The target is TnpB, an accessory protein of an IS66 family insertion sequence from Chitinibacteraceae. The sequence used here may be just one domain of it.

Target sequence: MLPPFASLQLVVEPVDMRLGIEGLSAKIHARLQRSPVEGAAYAFRNQRSNRLKVLLWDRSGVWLAQRRLHHGRFVWPQSGDAVFTLDAAQWQWLVSGVDWQRLAPPPLSEYAY

The starting design is a 63-residue minibinder: DELDEEIVRELARRLRRIFPNAWIRFGYRRIRDKKGNLYLEVDIDVKDENGLEIFLEYLRKIN

The predicted pose of the binder on its target:
Amino acid sequence: MLPPFASLQLVVEPVDMRLGIEGLSAKIHARLQRSPVEGAAYAFRNQRSNRLKVLLWDRSGVWLAQRRLHHGRFVWPQSGDAVFTLDAAQWQWLVSGVDWQRLAPPPLSEYAY
Amino acid sequence: DELDEEIVRELARRLRRIFPNAWIRFGYRRIRDKKGNLYLEVDIDVKDENGLEIFLEYLRKIN
């Protein structure tokens, strides 16, 4: 997919998908009070959860990946925290449009309610 | 421009290793931020052999 990353953080609140790299970077700075660091990736969704943007900083530049589902929606957490951390397996399922909360990680299946 | 094309060729080599059988299209342009910094913005469409579509954007400072 993209370059390897040490962590992927889902930004829980939806964002305006017209935002590009600069706008999304500003959201990270304003909401989390940090700049993107090498190896960290941040994922954003629109209100409908049918569009995904991932911001990843590497040494040479900044990647912005985006994906839209023709059917269905990306499964997104609704926790109280501003971000939710995924592992690599959960990421692969998320980008495929699979319900990663039901399939995979033993501790996180409690999101049912 | 020669620099821009070299950057895009490097990206193409990296993406081909990740998506060896995908159809990949590149578009690129230069943009300037409010501070006067110059960047190359590369828009990338990837369509793999299974029809999966991924849109990538790469931003790299030039100066």
């Amino acid at each position: 997919m993209l370059p390897p990353f040490a962590s992927l953080q889902l930004v829980v609140e939806p964002v305006d998908m017209r935002l590009g790299i600069e706008g999304l970077s500003a959201k990270i700075h304003a909401r989390l009070q940090r700049s993107p660091v090498e190896g960290a990736a941040y994922a954003f969704r629109n209100q409908r959860s049918n569009r995904l943007k991932v911001l990843l900083w590497d040494r040479s530049g900044v990647w912005l990946a985006q994906r839209r589902l023709h059917h269905g929606r990306f499964v997104w957490p609704q926790s109280g925290d501003a971000v939710f951390t995924l592992d690599a397996a959960q990421w692969q399922w998320l980008v495929s449009g699979v319900d990663w909360q039901r399939l995979a990680p033993p501790p996180l299946s409690e999101y049912a309610y | 421009d020669e620099l821009d094309e070299e950057i895009v060729r490097e990206l193409a080599r990296r993406l081909r290793r990740i998506f060896p059988n995908a159809w990949i299209r590149f578009g690129y342009r230069r943009i300037r931020d409010k501070k006067g910094n110059l960047y190359l913005e590369v828009d990338i469409d990837v369509k793999d052999e299974n029809g999966l579509e991924i849109f990538l954007e790469y931003l790299r400072k030039i100066n």

The site centres on a target strand running from G61 to R67, along with nearby D58 and S60, the helix residue I21, and the N-terminal M1, L2 and P3. The binder's third strand pairs with that strand through backbone hydrogen bonds, while its first helix and the following loop lie alongside. Every structure and every change in binding described here comes from computation, and none has been checked by measurement. Each variant is built on the best design so far, called the working design, and compared with it.

Should we expect Y58F to leave binding intact, or change it? Change it, for the worse, the prediction says. Y58, on the binder's third strand, rests against target G61, V62 and W63. Phenylalanine keeps the ring and drops the hydroxyl, and the binder can no longer be placed reliably, which suggests that the hydroxyl matters.

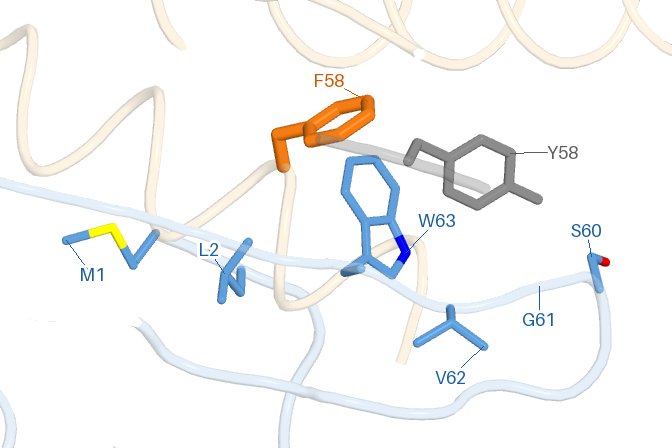
Y58F overlaid on the earlier pose, with the old side chain in gray, the new one in orange and target residues, including S60 to W63, in blue. In every panel, a dashed line is a polar contact in that particular model; only those that persist from model to model count as bonds in the text.

Is binding better after L11P, or not? Not. It's predicted to be worse. L11 touches target W63 from the binder's first helix, and the variant has no convincing bound structure. Proline lacks the backbone NH that a helix relies on, so it probably disturbs the helix as well as the contact.

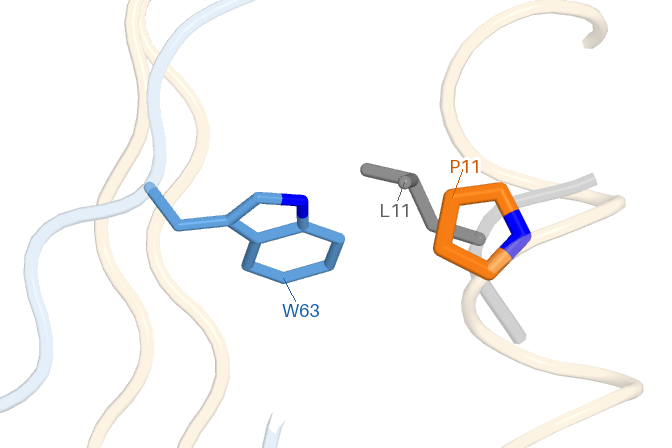
L11P overlaid on the earlier pose, beside target W63.

Pick the word for the F55T variant's binding: stronger or weaker? Neither; it's computed to be about equal. This third-strand position stops packing against target Q66 but keeps its backbone hydrogen bond to it. The ring appears dispensable, though a tie leaves the working design as it is.

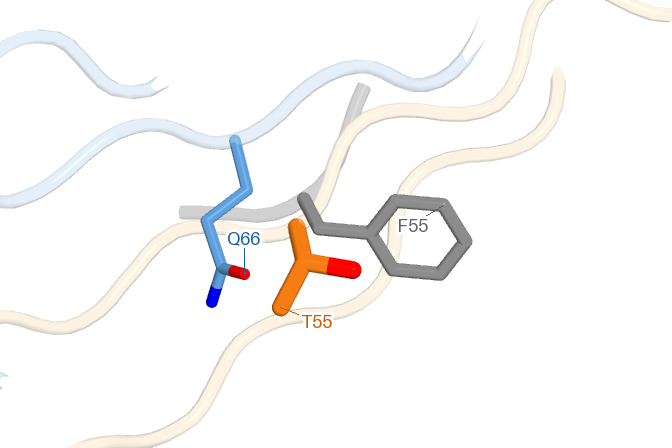
F55T beside target Q66.

Should the pair E57F and R60N be avoided? Yes, predicted binding drops. On the binder's third strand, E57 lies against target I21 and L64 and pairs with the L64 backbone, while R60 only grazes target S60. The variant has no dependable placement, and the two mutations' effects can't be separated.

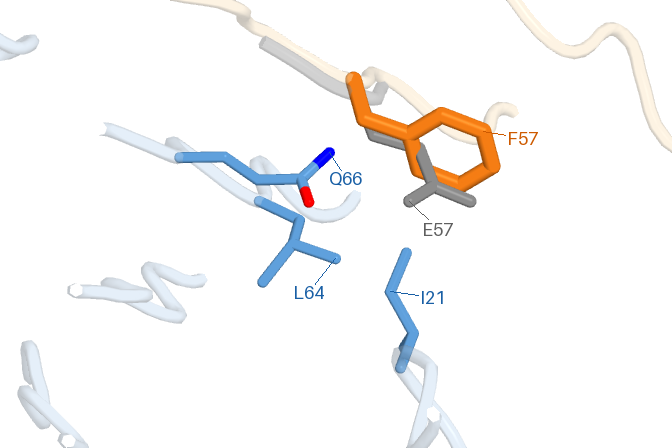
E57F with target I21, L64 and Q66.

Does F19Y leave binding intact, or change it? It changes predicted binding for the better. F19, in the loop after the binder's first helix, sits against target M1. Tyrosine keeps that contact and adds a hydrogen bond to the M1 backbone, the likely source of the gain. Elsewhere, binder L15 meets target W63, binder I18 shifts from target M1 to P3, and binder L52 leaves target R67. F19Y joins the working design.

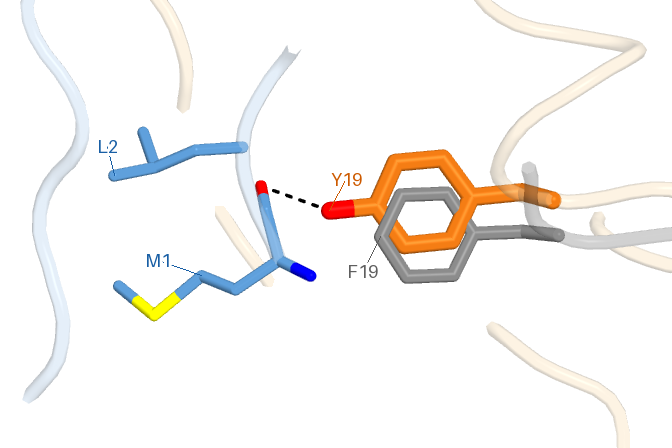
F19Y with target M1 and L2.

With Y19 in place, is binding better after Y58F? No, it's predicted to be far worse, with no reliable bound structure. In the working design, binder Y58 donates a hydrogen bond to the backbone of target S60 while touching G61 and W63. Phenylalanine cannot make that bond, which plausibly explains the loss.

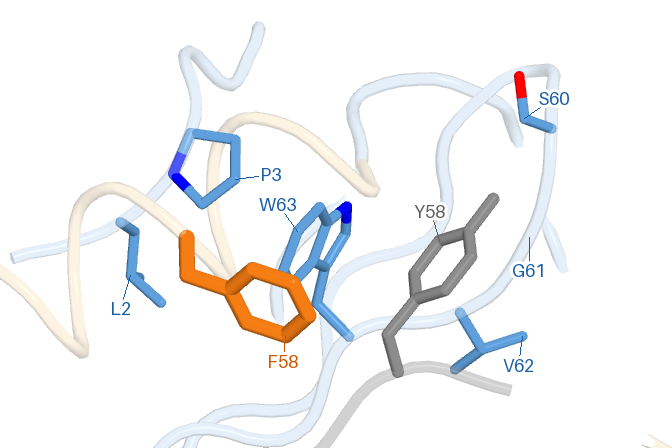
Y58F overlaid on the earlier pose, near target L2, P3 and S60 to W63.

Stronger or weaker: which describes binding with R14S? Weaker, as modelled. From the binder's first helix, R14 forms a salt bridge with target D58 and leans on W63. Short, uncharged serine makes no lasting contact. The binder also loses packing at L15 and I18 and the Y58 hydrogen bond, so the arginine may steady its neighbours.

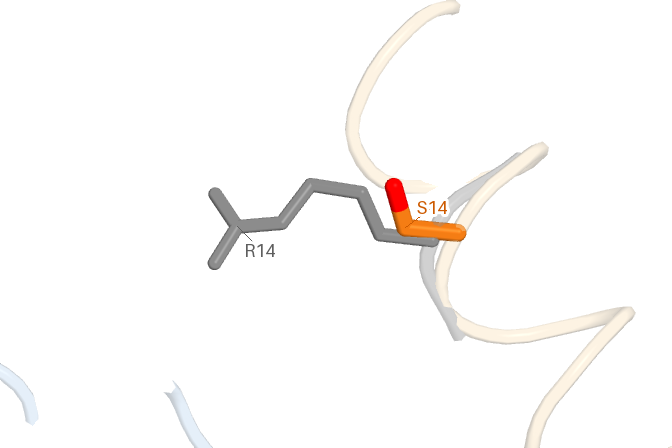
R14S with the old binder overlaid on the new pose and no target residue near enough to draw.

Should the combination of Y19F, L52N and L56M be avoided? Yes, computed binding falls. Binder position 19 loses its hydrogen bond to target M1. On the third strand, position 52 still only brushes target R67, and M56 reaches target W63 as well as A65. Undoing the helpful tyrosine is the natural suspect, but the other mutations may contribute.

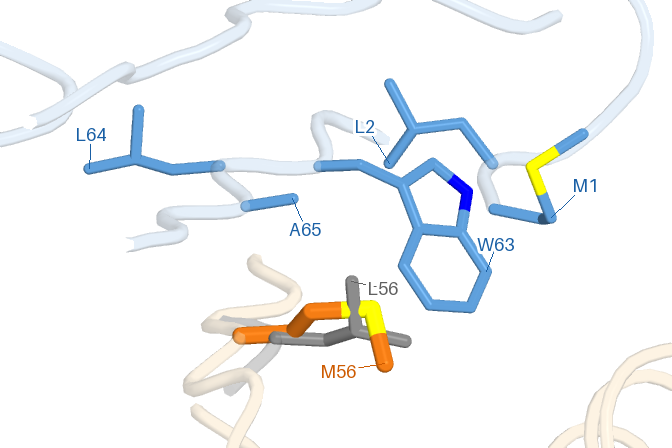
L56M with target M1, L2 and W63 to A65.

Will I54F preserve binding, or change it? Preserve it, according to the prediction. I54, on the binder's third strand, scarcely reaches target M1 and Q66. The larger ring settles against M1, and binder L52 regains target R67, yet the extra contact brings no clear benefit. I54 stays.

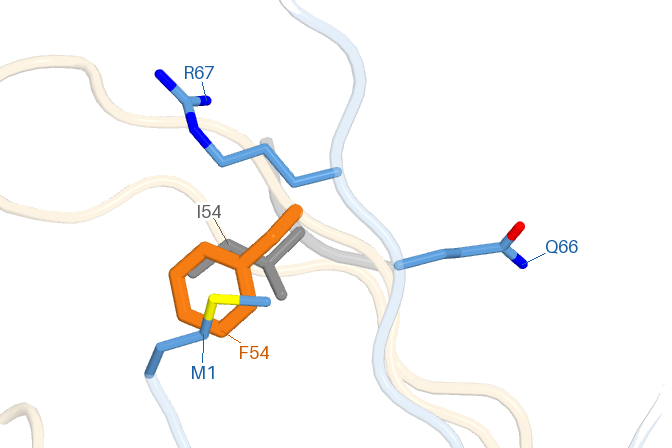
I54F with target M1, Q66 and R67.

Is binding better after I18V and R25E together? No, it's expected to be worse. In the binder's helix, the smaller V18 touches target M1 instead of P3. Position 25, on the first strand, has no persistent target contact with either charge. Altered packing or an effect on the binder's own fold could be responsible.

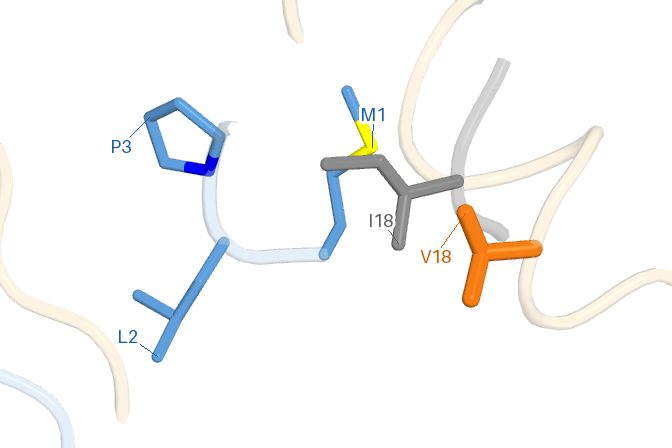
I18V with target M1, L2 and P3.

Which word fits binding with Y58T and R60T: stronger or weaker? Much weaker, by prediction, and the binder's placement becomes uncertain. Both binder residues had contacted target S60, with Y58 also covering G61 and W63. Threonine suits strands but is probably too short to replace those contacts.

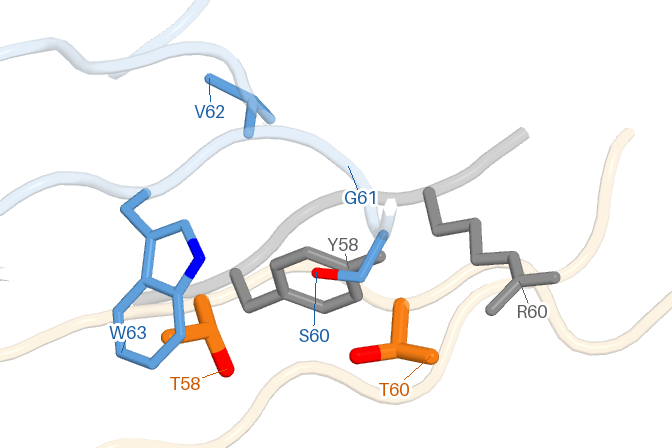
Y58T and R60T with target S60 to W63.

Should Y58T on its own be avoided? Yes, modelled binding drops sharply, again without a trustworthy bound structure. Even with binder R60 retained, giving up the tyrosine's ring and its hydrogen bond to target S60 appears enough for a large loss.

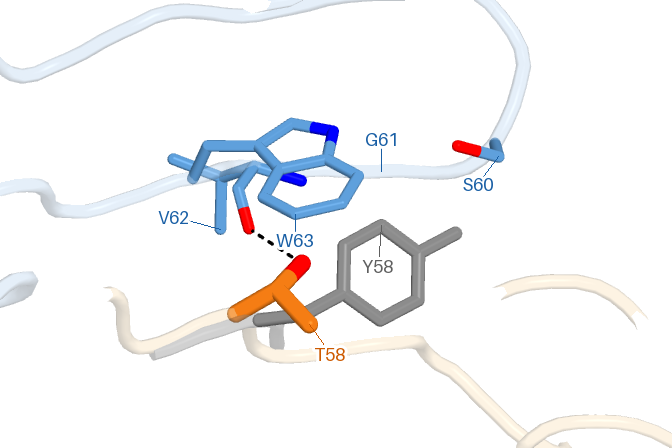
Y58T with target S60 to W63.

Should we expect L15N to leave binding intact? No, the predicted change is large and for the worse. L15 lies against target W63 from the binder's first helix, and the variant cannot be positioned with confidence. A polar amide is probably a poor substitute in this hydrophobic cluster.

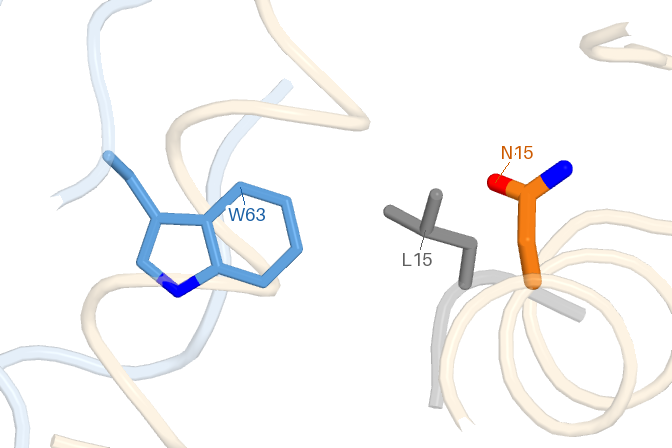
L15N overlaid on the earlier pose, beside target W63.

Is binding better after F55E and L56I, or not? Far better, the prediction says. On the binder's third strand, E55 keeps the backbone pairing with target Q66 and adds packing and another hydrogen bond to it. I56 touches target W63 as well as A65, and binder L52 picks up target R67, although binder I44 loses W63. Glutamate is a good partner for a glutamine amide, and beta-branched isoleucine favors strands, so either or both could help. Both enter the working design.

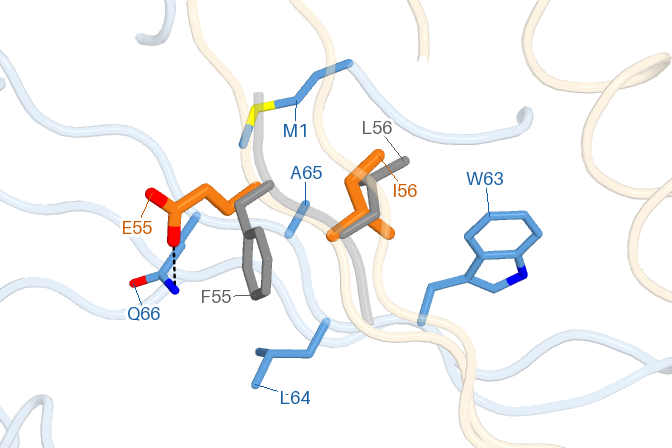
F55E and L56I with target M1 and W63 to Q66.

Pick the word for binding with I54Y, E57K and R60Q: stronger or weaker? Weaker, as computed. Along the binder's third strand, Y54 gains target M1, Q60 stays against target S60, and E53 adds a backbone hydrogen bond to target R67. K57 keeps its backbone pairing with target L64 but loses I21. That loss or the charge reversal may outweigh the gains, though E57K isn't tested alone.

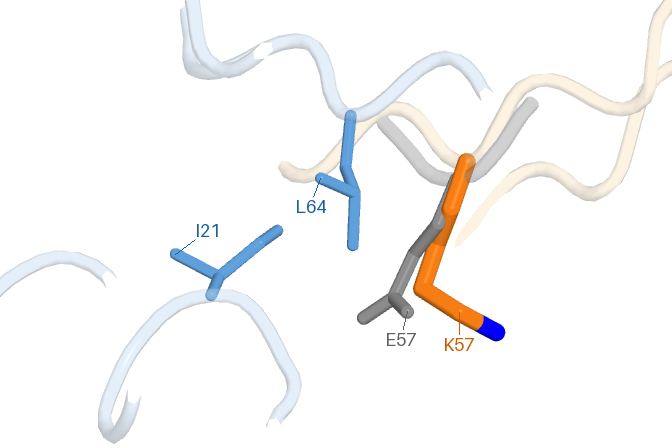
E57K with target I21 and L64.

Is L59F one to avoid? Yes, predicted binding declines. Both side chains touch target I21 from the binder's third strand, and the backbone pairing with target V62 survives. Binder R60 gains a hydrogen bond to the target S60 backbone, but binder E57 loses I21, hinting that the bulkier ring crowds its neighbour.

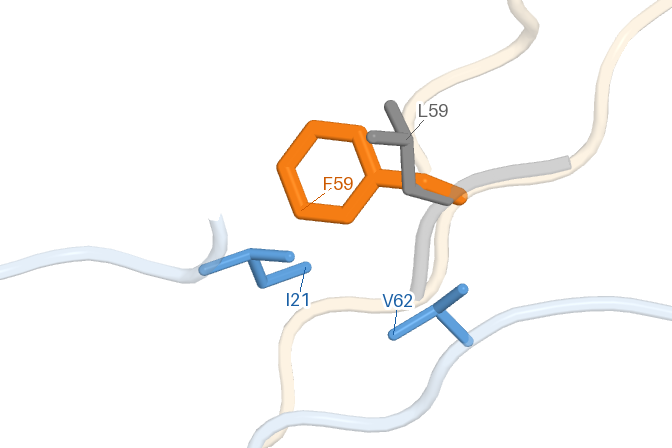
L59F with target I21 and V62.

Do L11V, Y28H and R60Q leave binding intact, or change it? They change it for the better in the prediction. Binder V11 still touches target W63, binder Q60 still touches target S60, and position 28, on the first strand, has no stable target contact before or after. The contacts don't explain the gain, and all three mutations pass into the working design together.

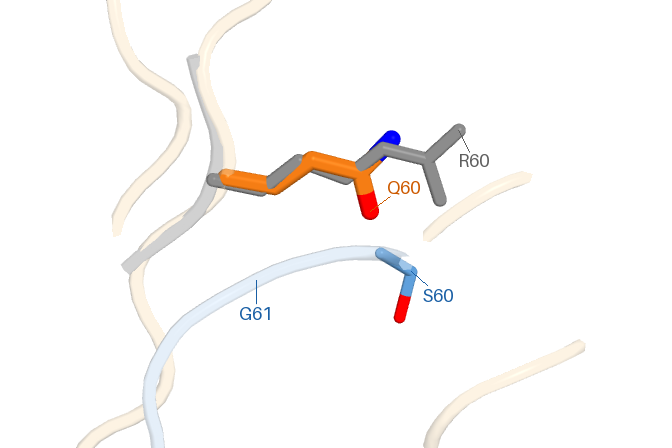
R60Q with target S60 and G61.

Is binding better after Y58V? No, it's computed to be far worse, with no credible bound arrangement. Binder Y58 now hydrogen-bonds to both the backbone and side chain of target S60, besides lying on G61 and W63. Valine has neither the reach nor the hydroxyl that this spot seems to need.

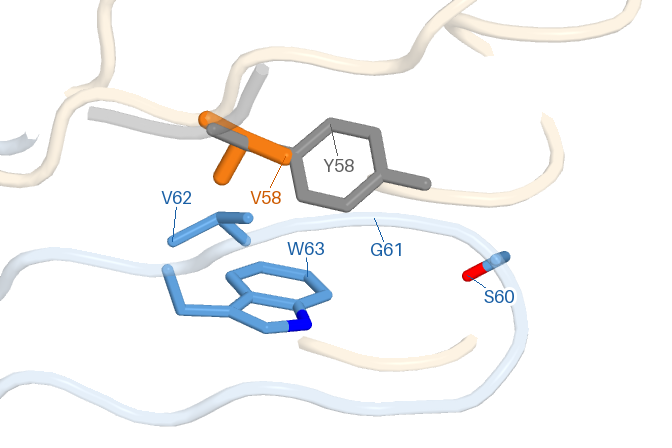
Y58V overlaid on the earlier pose, with target S60 to W63.

Stronger or weaker: how does the variant with Y19I and I56M bind? Much more weakly, by prediction. Binder I19 touches target M1 without the hydrogen bond, and binder M56 keeps target A65 but loses W63. Binder R14 also lets go of target P3 and S60, and binder I18 of target L2. New packing by binder D48 on target M1 and binder Y58 on target S60 apparently can't compensate. Either mutation could drive the loss, and neither is kept.

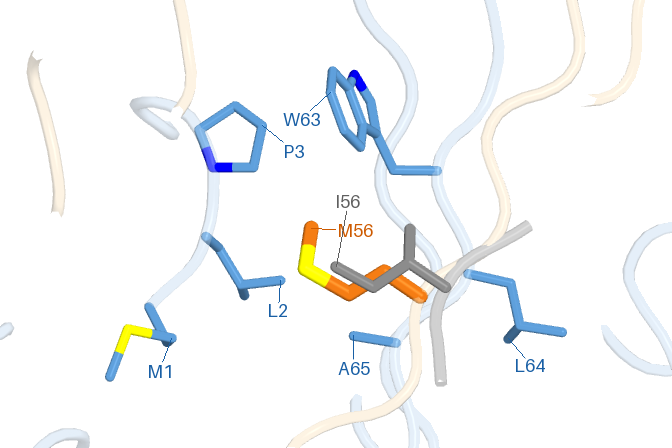
I56M with target M1 to P3 and W63 to A65.

The best design overall carries L11V, F19Y, Y28H, F55E, L56I and R60Q. It is predicted to bind far better than the start, with a confidently modelled interface.

Its sequence: DELDEEIVREVARRLRRIYPNAWIRFGHRRIRDKKGNLYLEVDIDVKDENGLEIEIEYLQKIN

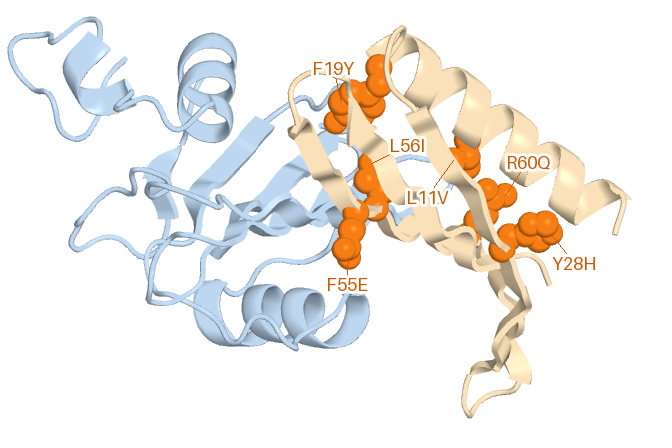
The final complex, with the target in pale blue, the binder in pale orange and side chains that differ from the start as orange spheres.

So what does this target want? The predictions favor a binder strand whose positions 55, 57 and 59 pair with the backbones of target Q66, L64 and V62. The clearest side-chain preference is tyrosine at binder position 58, with its ring on target G61 and W63 and its hydroxyl at S60. Binder E57 and L59 cover target I21, while E55 and I56, favored as a pair, supply a polar partner for target Q66 and branched hydrophobic packing on W63 and A65.

Beyond the strand, the predictions favor aliphatic side chains at binder positions 11 and 15 against target W63, and at 18 against target L2 and P3. They also favor arginine at binder position 14 to meet target D58, and tyrosine at 19 to reach the backbone of target M1.

In the binder, they argue against phenylalanine, threonine or valine at 58, proline at 11, serine at 14, asparagine at 15 and phenylalanine at 59. Replacing E57 or putting methionine at 56 also looks risky, though those mutations appear only in combinations.